The target was the biotin/lipoyl attachment domain-containing protein.

Target sequence: MEKTAIPLPTLRAVARKMQTAGLSHLALGGKAWSVKMTFAAVPPCVPHADPDRPIVTRPIGAPMPGTLRLRHPLNQQDFVQPGQVVKPDEVLALVQVGPLYLPVTSPVNGTVKTVVIRDGSPVEYDEEIMIIHEDNLA

Starting nanobody, numbered sequentially rather than by an antibody scheme: QLQLVESGGGLVQAGGSMRLSCAASGSSSYFGTGWHRQAPGKQRELVAAIDSRGTTYDDSVKGRFTISRDNTKNTVYLQMNSLKVEDTAVYYCARTDFPYIMEIYWGQGTQVTVSS

Folding the sequences together gives this model.
């Protein structure tokens, strides 16, 4: 029997195990799917900003296929808006897979430039969701 | 597994007070709780939410309703004061166990009826 997607109970169990063990990174892959999960951890040291450095554009990709959610489903607040300053591991959006929501986090300090994909749209693994202007290339 | 137990609804006179409770059982990490309501013929609307970033209130209930939590009992409360007839609705508790992966669990709802 060929599996084309991660079983949802397995994804739930792995995420809970990471939480209890304090892990902040996980990468899984199967025959037809791949997932990366990065969760908030101890805040990193903030590098010194240099105003003469060029602004680096950083695309943010989806961690796995699903439905993009730009608002928190419980309180209906946007996670981020264009122009908003973000820090590493800050939640930018969710990817919904059935009843589960996987966070999409910023890898860098920066400012949200553009949200490329509309709320509720399907996304594929590593599909560009939004673009961050990275503040510092330390 | 997460289970929600709502309590506190019922009938109350306008101007009165009522407290709703949403107790969660299970081993999952508590992250956020929201109260929503749905009046007859209307869409479900957010009333109040509480999470690690603070509290959120709908403008129609600011100053009258207070959301609070007791982490030792894994329970969230909605204190409703100065109740009005237009507050009559079914009130739903919703809870999440963010941050690593998020699921939303909804209660069955509790009727709140405000009489004049």
């Amino acid at each position: 029997m060929e599996k084309t997607a991660i079983p949802l109970p397995t994804l739930r169990a792995v995420a809970r195990k990471m939480q209890t063990a304090g892990l902040s990174h996980l990468a899984l892959g199967g025959k037809a799917w791949s997932v990366k999960m990065t969760f908030a951890a101890v805040p990193p040291c903030v590098p010194h900003a240099d105003p003469d450095r060029p602004i680096v554009t950083r695309p943010i990709g989806a961690p796995m296929p699903g439905t993009l959610r730009l608002r928190h489903p419980l309180n209906q607040q946007d996670f981020v808006q264009p122009g908003q300053v973000v820090k590493p591991d800050e939640v930018l959006a969710l990817v919904q897979v059935g009843p589960l929501y996987l966070p999409v986090t910023s890898p860098v300090n920066g400012t949200v430039k553009t949200v490329v994909i509309r709320d509720g749209s399907p996304v594929e693994y590593d599909e560009e969701i939004m673009i961050i202007h990275e503040d510092n290339l330390a | 597994q997460l289970q929600l137990v709502e309590s506190g609804g019922g009938l109350v006179q306008a101007g009165g007070s009522m407290r709703l409770s949403c107790a969660a059982s299970g081993s999952s990490s508590y992250f956020g709780t929201g109260w929503h309501r749905q009046a007859p013929g209307k869409q479900r609307e957010l009333v109040a939410a509480i999470d690690s970033r603070g509290t959120t209130y709908d403008d129609s209930v600011k100053g009258r309703f207070t959301i609070s939590r007791d982490n030792t009992k894994n329970t969230v409360y909605l204190q409703m004061n100065s109740l009005k007839v237009e507050d009559t609705a079914v009130y739903y508790c919703a809870r999440t166990d963010f941050p690593y992966i998020m699921e939303i669990y909804w209660g069955q709802g509790t009727q709140v009826t405000v009489s004049s």

Every structure and binding outcome described here was computationally predicted, not measured.

## Round 1: I101M

I101M scored below the starting design, which remained the running best. In the binder's CDR3 loop, Ile101 had nestled against target Leu11, Ala15, Leu100 and Leu102, whereas the methionine variant could not be placed reliably. A branched side chain may suit this hydrophobic patch better than a longer, flexible one.

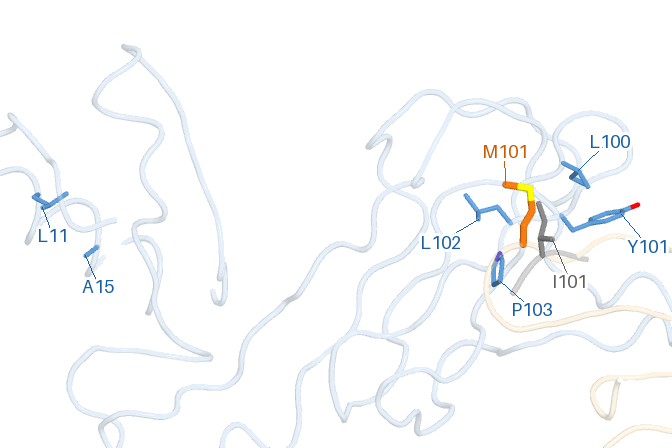
I101M near target Leu11, Ala15, Leu100 and Leu102, with the old side chain gray, the new one orange and target residues blue. Only one of the repeated predictions is pictured each time, with dashes for its possible hydrogen bonds; the text follows the consensus of the predictions, so the two can differ.

## Round 2: P99G

With P99G, the binder was predicted to bind more weakly, so proline stayed. This CDR3 residue had only grazed target Gln19, Phe39 and Pro103, yet glycine left the binding arrangement uncertain. In this sequence, the loop may have relied on proline's rigidity.

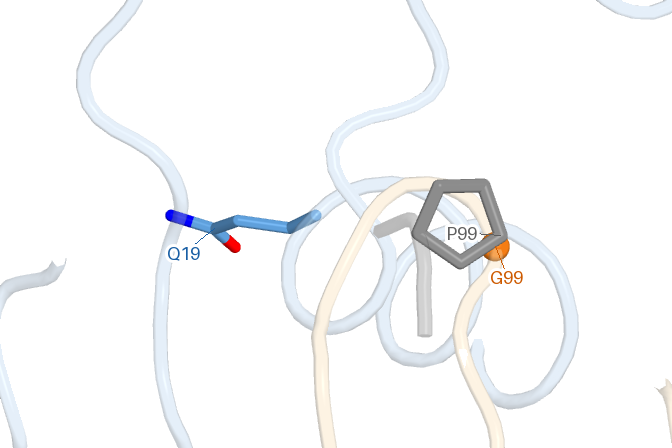
P99G beside target Gln19.

## Round 3: Y100T

Y100T scored below the running best and was dropped. The CDR3 tyrosine had rested against target Met18, Gln19 and Phe39 and hydrogen-bonded to the backbone of Leu23. Threonine probably could not reach that far, though there was no dependable model of the complex to confirm this.

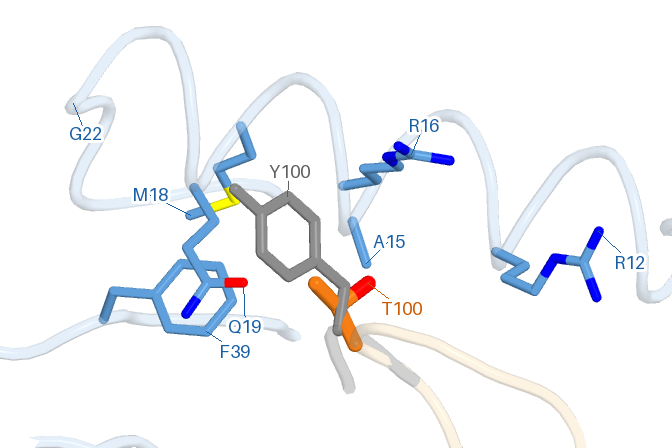
Y100T among target residues including Met18, Gln19 and Phe39.

## Round 4: G34P

Predicted binding weakened with G34P, and it was set aside. Gly34 in CDR1 had lightly touched target Leu74, while the variant had no clear placement. Proline restricts the backbone and removes a hydrogen-bond donor, either of which could have disturbed the local fold.

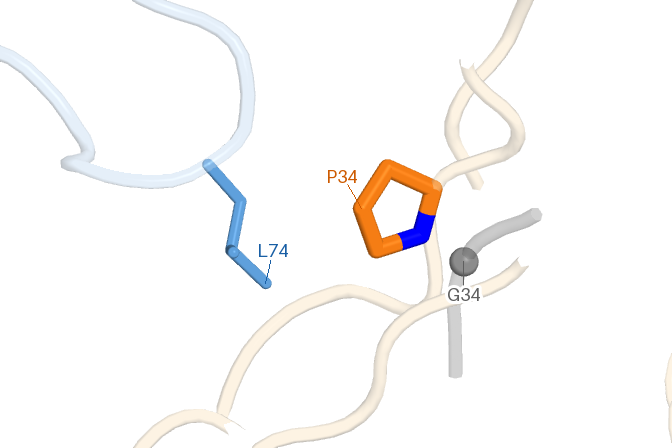
G34P beside target Leu74.

## Round 5: A94K

A94K scored below the starting design and was not kept. Ala94, at the base of CDR3, had just reached target Leu74, and lysine yielded no trustworthy complex. A long, charged side chain was probably hard to accommodate beside that leucine.

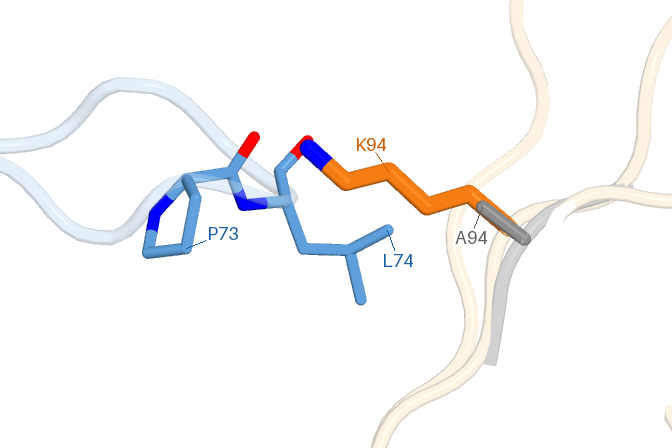
A94K near target Pro73 and Leu74, with the variant laid onto the earlier design's pose.

## Round 6: S27L

S27L scored about level with the running best, which stayed unchanged. Neither serine nor leucine at this CDR1 position made lasting contact with the target, so the added hydrophobic surface apparently had no partner.

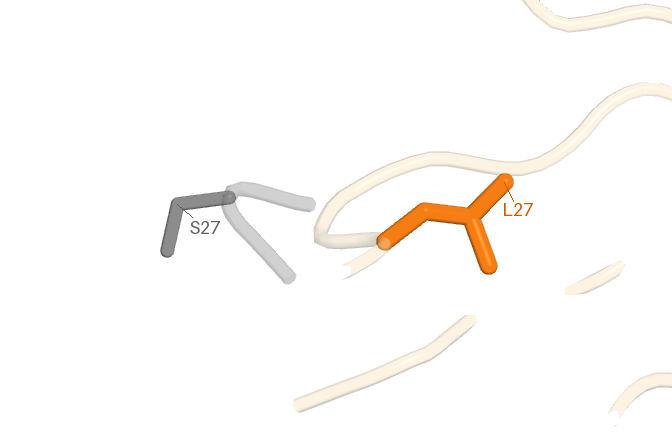
S27L, with the old binder laid onto the new pose and no target residue close enough to draw.

## Round 7: G32V

G32V was predicted to bind more tightly and became the running best. Gly32 in CDR1 had only brushed target Leu74, but valine packed against both His72 and Leu74, plausibly filling empty space beside this target loop. Binder Ala94 also settled against Leu74. Meanwhile, binder Phe98 lost its contact with target Val91, as did binder Tyr100 with target Met18.

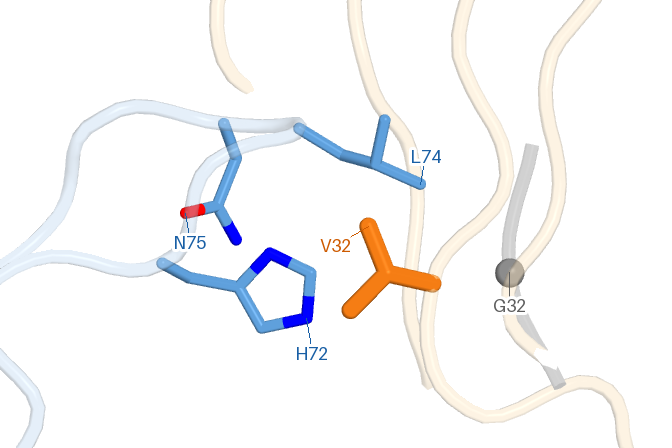
G32V beside target His72, Leu74 and Asn75.

## Round 8: Y100S

Y100S left predicted binding about the same and was not carried forward. Binder Tyr100 now only skimmed target Pro103, and serine did likewise. Unlike in round 3, the ring had little contact to lose, which may explain why a small replacement was tolerated.

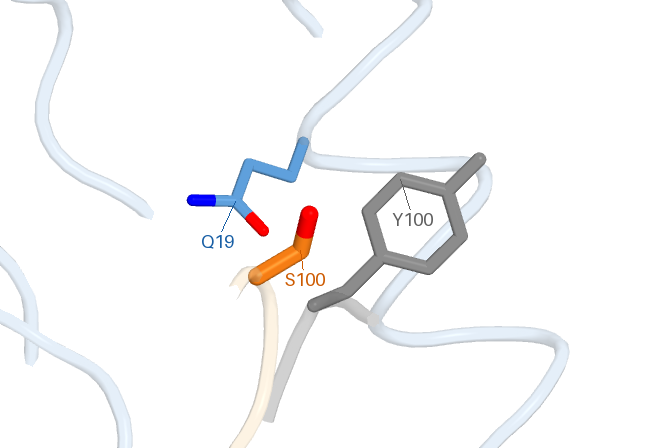
Y100S near target Gln19, with the old binder laid onto the new pose.

## Round 9: F31T

F31T scored above the running best and was kept alongside G32V. Neither side chain at this CDR1 position touched the target consistently, so the benefit was presumably indirect. Elsewhere, binder Tyr100 regained its packing with target Met18 and its hydrogen bond to the Leu23 backbone, and binder Ile101 again met target Leu11.

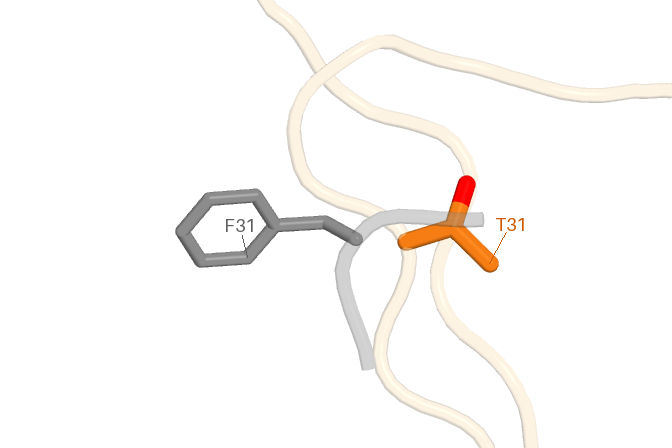
F31T, with the old binder laid onto the new pose and no target residue near enough to show.

## Round 10: T96D

T96D scored far above the running best and replaced it. Thr96 in CDR3 had leaned on target Leu74, whereas aspartate lay against target His72 and hydrogen-bonded to it. A carboxylate is a good acceptor for a histidine ring NH, and this pairing likely drove the gain, even though the contacts recovered in round 9 disappeared again.

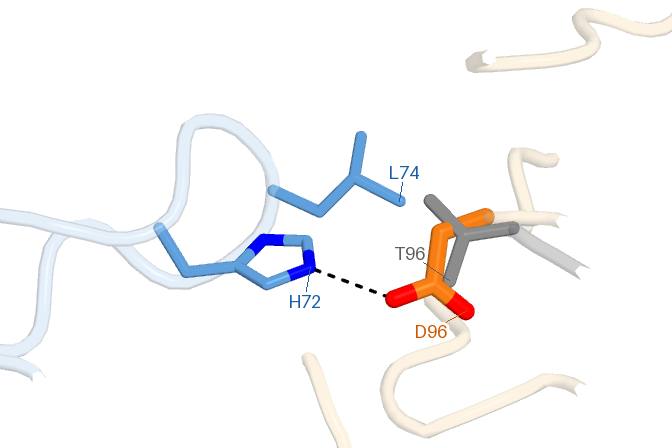
T96D near target His72 and Leu74, with the old binder laid onto the new pose.

## Round 11: E103W

The E103W variant was predicted to bind far more weakly and was discarded. Glu103 in CDR3 had lain against target Leu100, but with tryptophan no reliable binding mode emerged. The bulky ring may not have fitted, and losing the negative charge could have added to the cost.

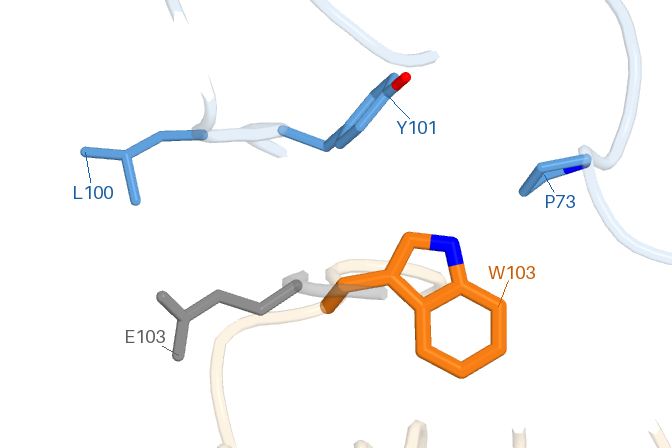
E103W near target Pro73, Leu100 and Tyr101.

## Round 12: E103G

E103G scored below the running best, so glutamate stayed. Glycine gave up the packing against target Leu100 and made only glancing contact with Leu8, Arg12 and Pro99 of the target. Binder Asp97 gained packing, a backbone hydrogen bond and a salt bridge with target Arg12, but these apparently did not replace what glutamate supplied.

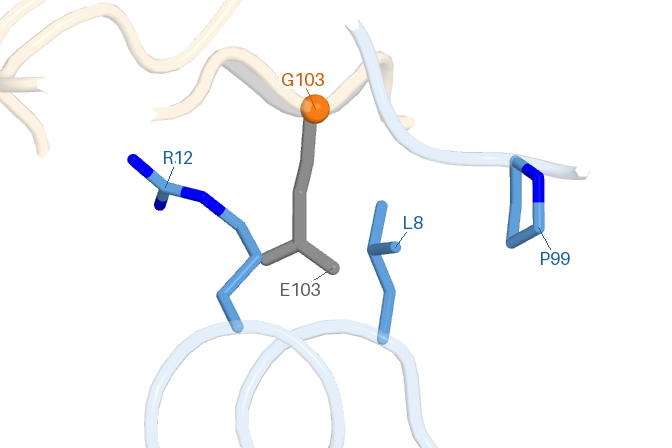
E103G near target Leu8, Arg12 and Pro99, with the old binder laid onto the new pose.

## Round 13: A94G

Predicted binding hardly changed with A94G, and alanine was retained. Removing its methyl group reduced the packing against target Leu74 to a faint touch. Together with A94K, this suggested that avoiding bulk or charge here mattered more than that contact.

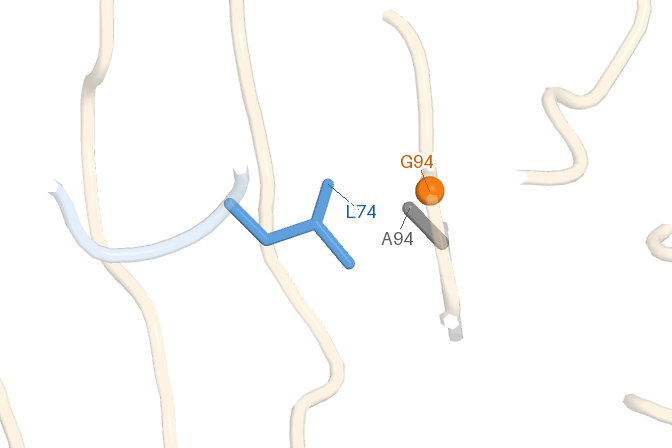
A94G beside target Leu74.

## Round 14: D96I

D96I scored far below the running best and was rejected. Isoleucine traded the hydrogen bond with target His72 for contact with Leu74, and the binder shifted on the target. Binder Phe98 moved from target Val91 and Pro103 to His72, while binder Ile101 lost target Leu102. Aspartate may therefore have helped to position the wider loop.

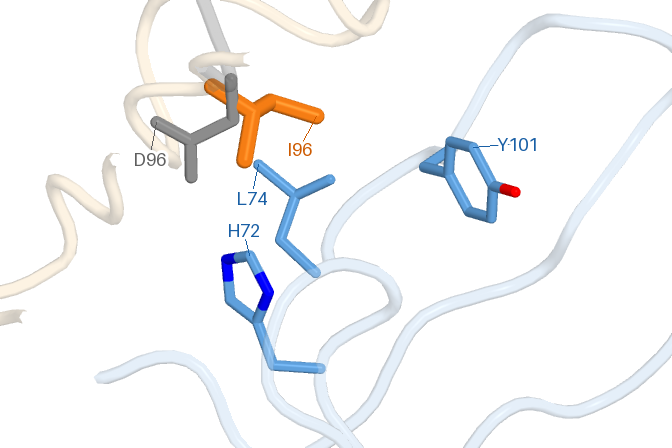
D96I near target His72, Leu74 and Tyr101.

## Round 15: P99G

P99G was predicted to bind more tightly and entered the running best. Binder Pro99 had no persistent contact by this stage, and glycine only brushed target Gln19 and Pro103. However, binder Asp97 gained a salt bridge to target Arg16, and binder Tyr100 gained packing with target Met18 and a backbone hydrogen bond to Gln19. Binder Ile101 lost target Leu102.

The same substitution had scored below the start in round 2. Flexibility perhaps became useful only once the intervening substitutions had secured the binder against the target's His72 loop.

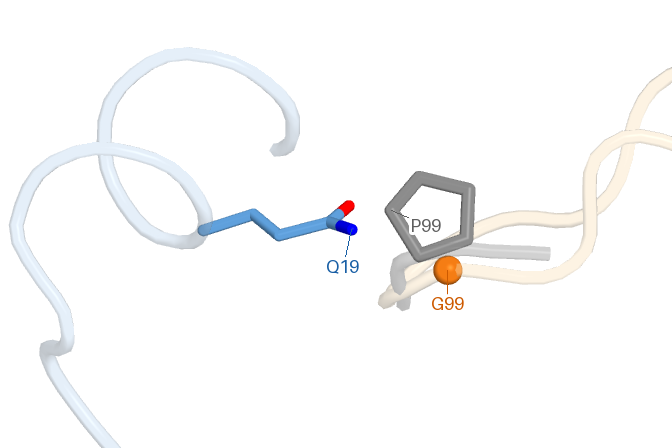
P99G near target Gln19, with the old binder laid onto the new pose.

## Round 16: Y100F

Y100F scored about even with the running best, and tyrosine stayed. Tyrosine had contacted target Met18, Gln19 and Phe39, with backbone-mediated hydrogen bonds to Gln19 and Leu23, while phenylalanine merely grazed target Pro103. The contacts did not explain why so large a loss made so little difference.

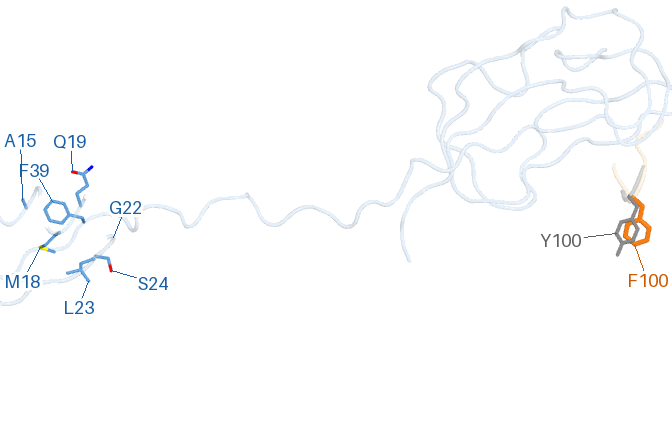
Y100F among target residues including Met18, Gln19, Leu23 and Phe39.

## Round 17: D96M

D96M was predicted to bind more weakly, leaving aspartate in place. Methionine spread across target His72, Pro73, Leu74 and Tyr101 but lacked the hydrogen bond to His72. Binder Ile101 gained target Leu11 and Leu102 while losing Arg12, and binder Met102 gained target Pro103. Binder Asp97 lost its salt bridge to target Arg16, and binder Phe98 lost target Leu94. Broader hydrophobic packing apparently could not make up for the polar interactions.

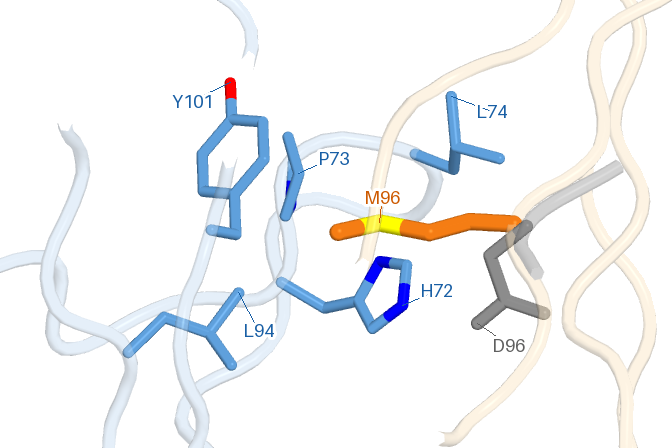
D96M near target His72, Pro73, Leu74, Leu94 and Tyr101.

## The best design and what the predictions favored

The best design overall carried F31T/G32V/T96D/P99G and scored far above the start, with a confidently predicted interface.

Final sequence: QLQLVESGGGLVQAGGSMRLSCAASGSSSYTVTGWHRQAPGKQRELVAAIDSRGTTYDDSVKGRFTISRDNTKNTVYLQMNSLKVEDTAVYYCARDDFGYIMEIYWGQGTQVTVSS

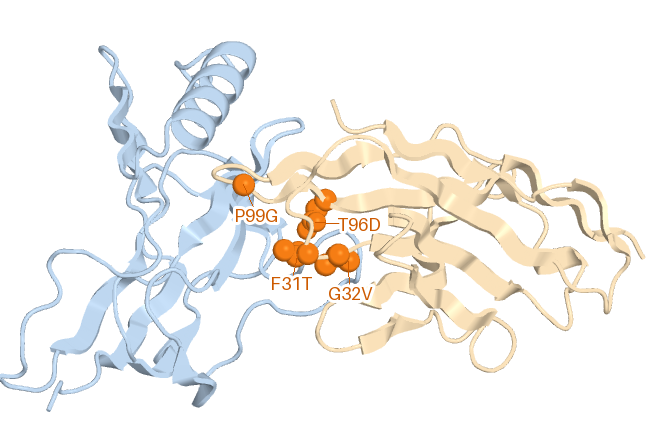
The final complex, with the target pale blue, the binder pale orange and the side chains changed by F31T/G32V/T96D/P99G as orange spheres.

The predictions favored a close fit around the target loop from His72 to Gln77. The clearest preference was for aspartate at binder position 96, which hydrogen-bonded to target His72 and scored above threonine, isoleucine and methionine. A compact hydrophobic valine at binder position 32 helped beside target Leu74. Binder His36, Asp51 and Thr56 added hydrogen bonds along this loop, though they were never varied.

In CDR3, the models preferred branched Ile101 against the target helix and acidic Glu103, which finally formed salt bridges with target Arg12 and Arg16. Among the untested binder residues, Asp97 also paired with Arg16, while Phe98, Met102 and Ile104 together covered target Pro73, Val91, Leu94, Tyr101 and Pro103. Threonine was favored over phenylalanine at binder position 31 despite making no steady contact. Binder Gly99 helped only in the later sequence, and Tyr100 was replaceable in later designs.

The predictions argued against proline at binder position 34, lysine in place of a small residue at 94, hydrophobic replacements at 96, methionine at 101, and either tryptophan or glycine at 103.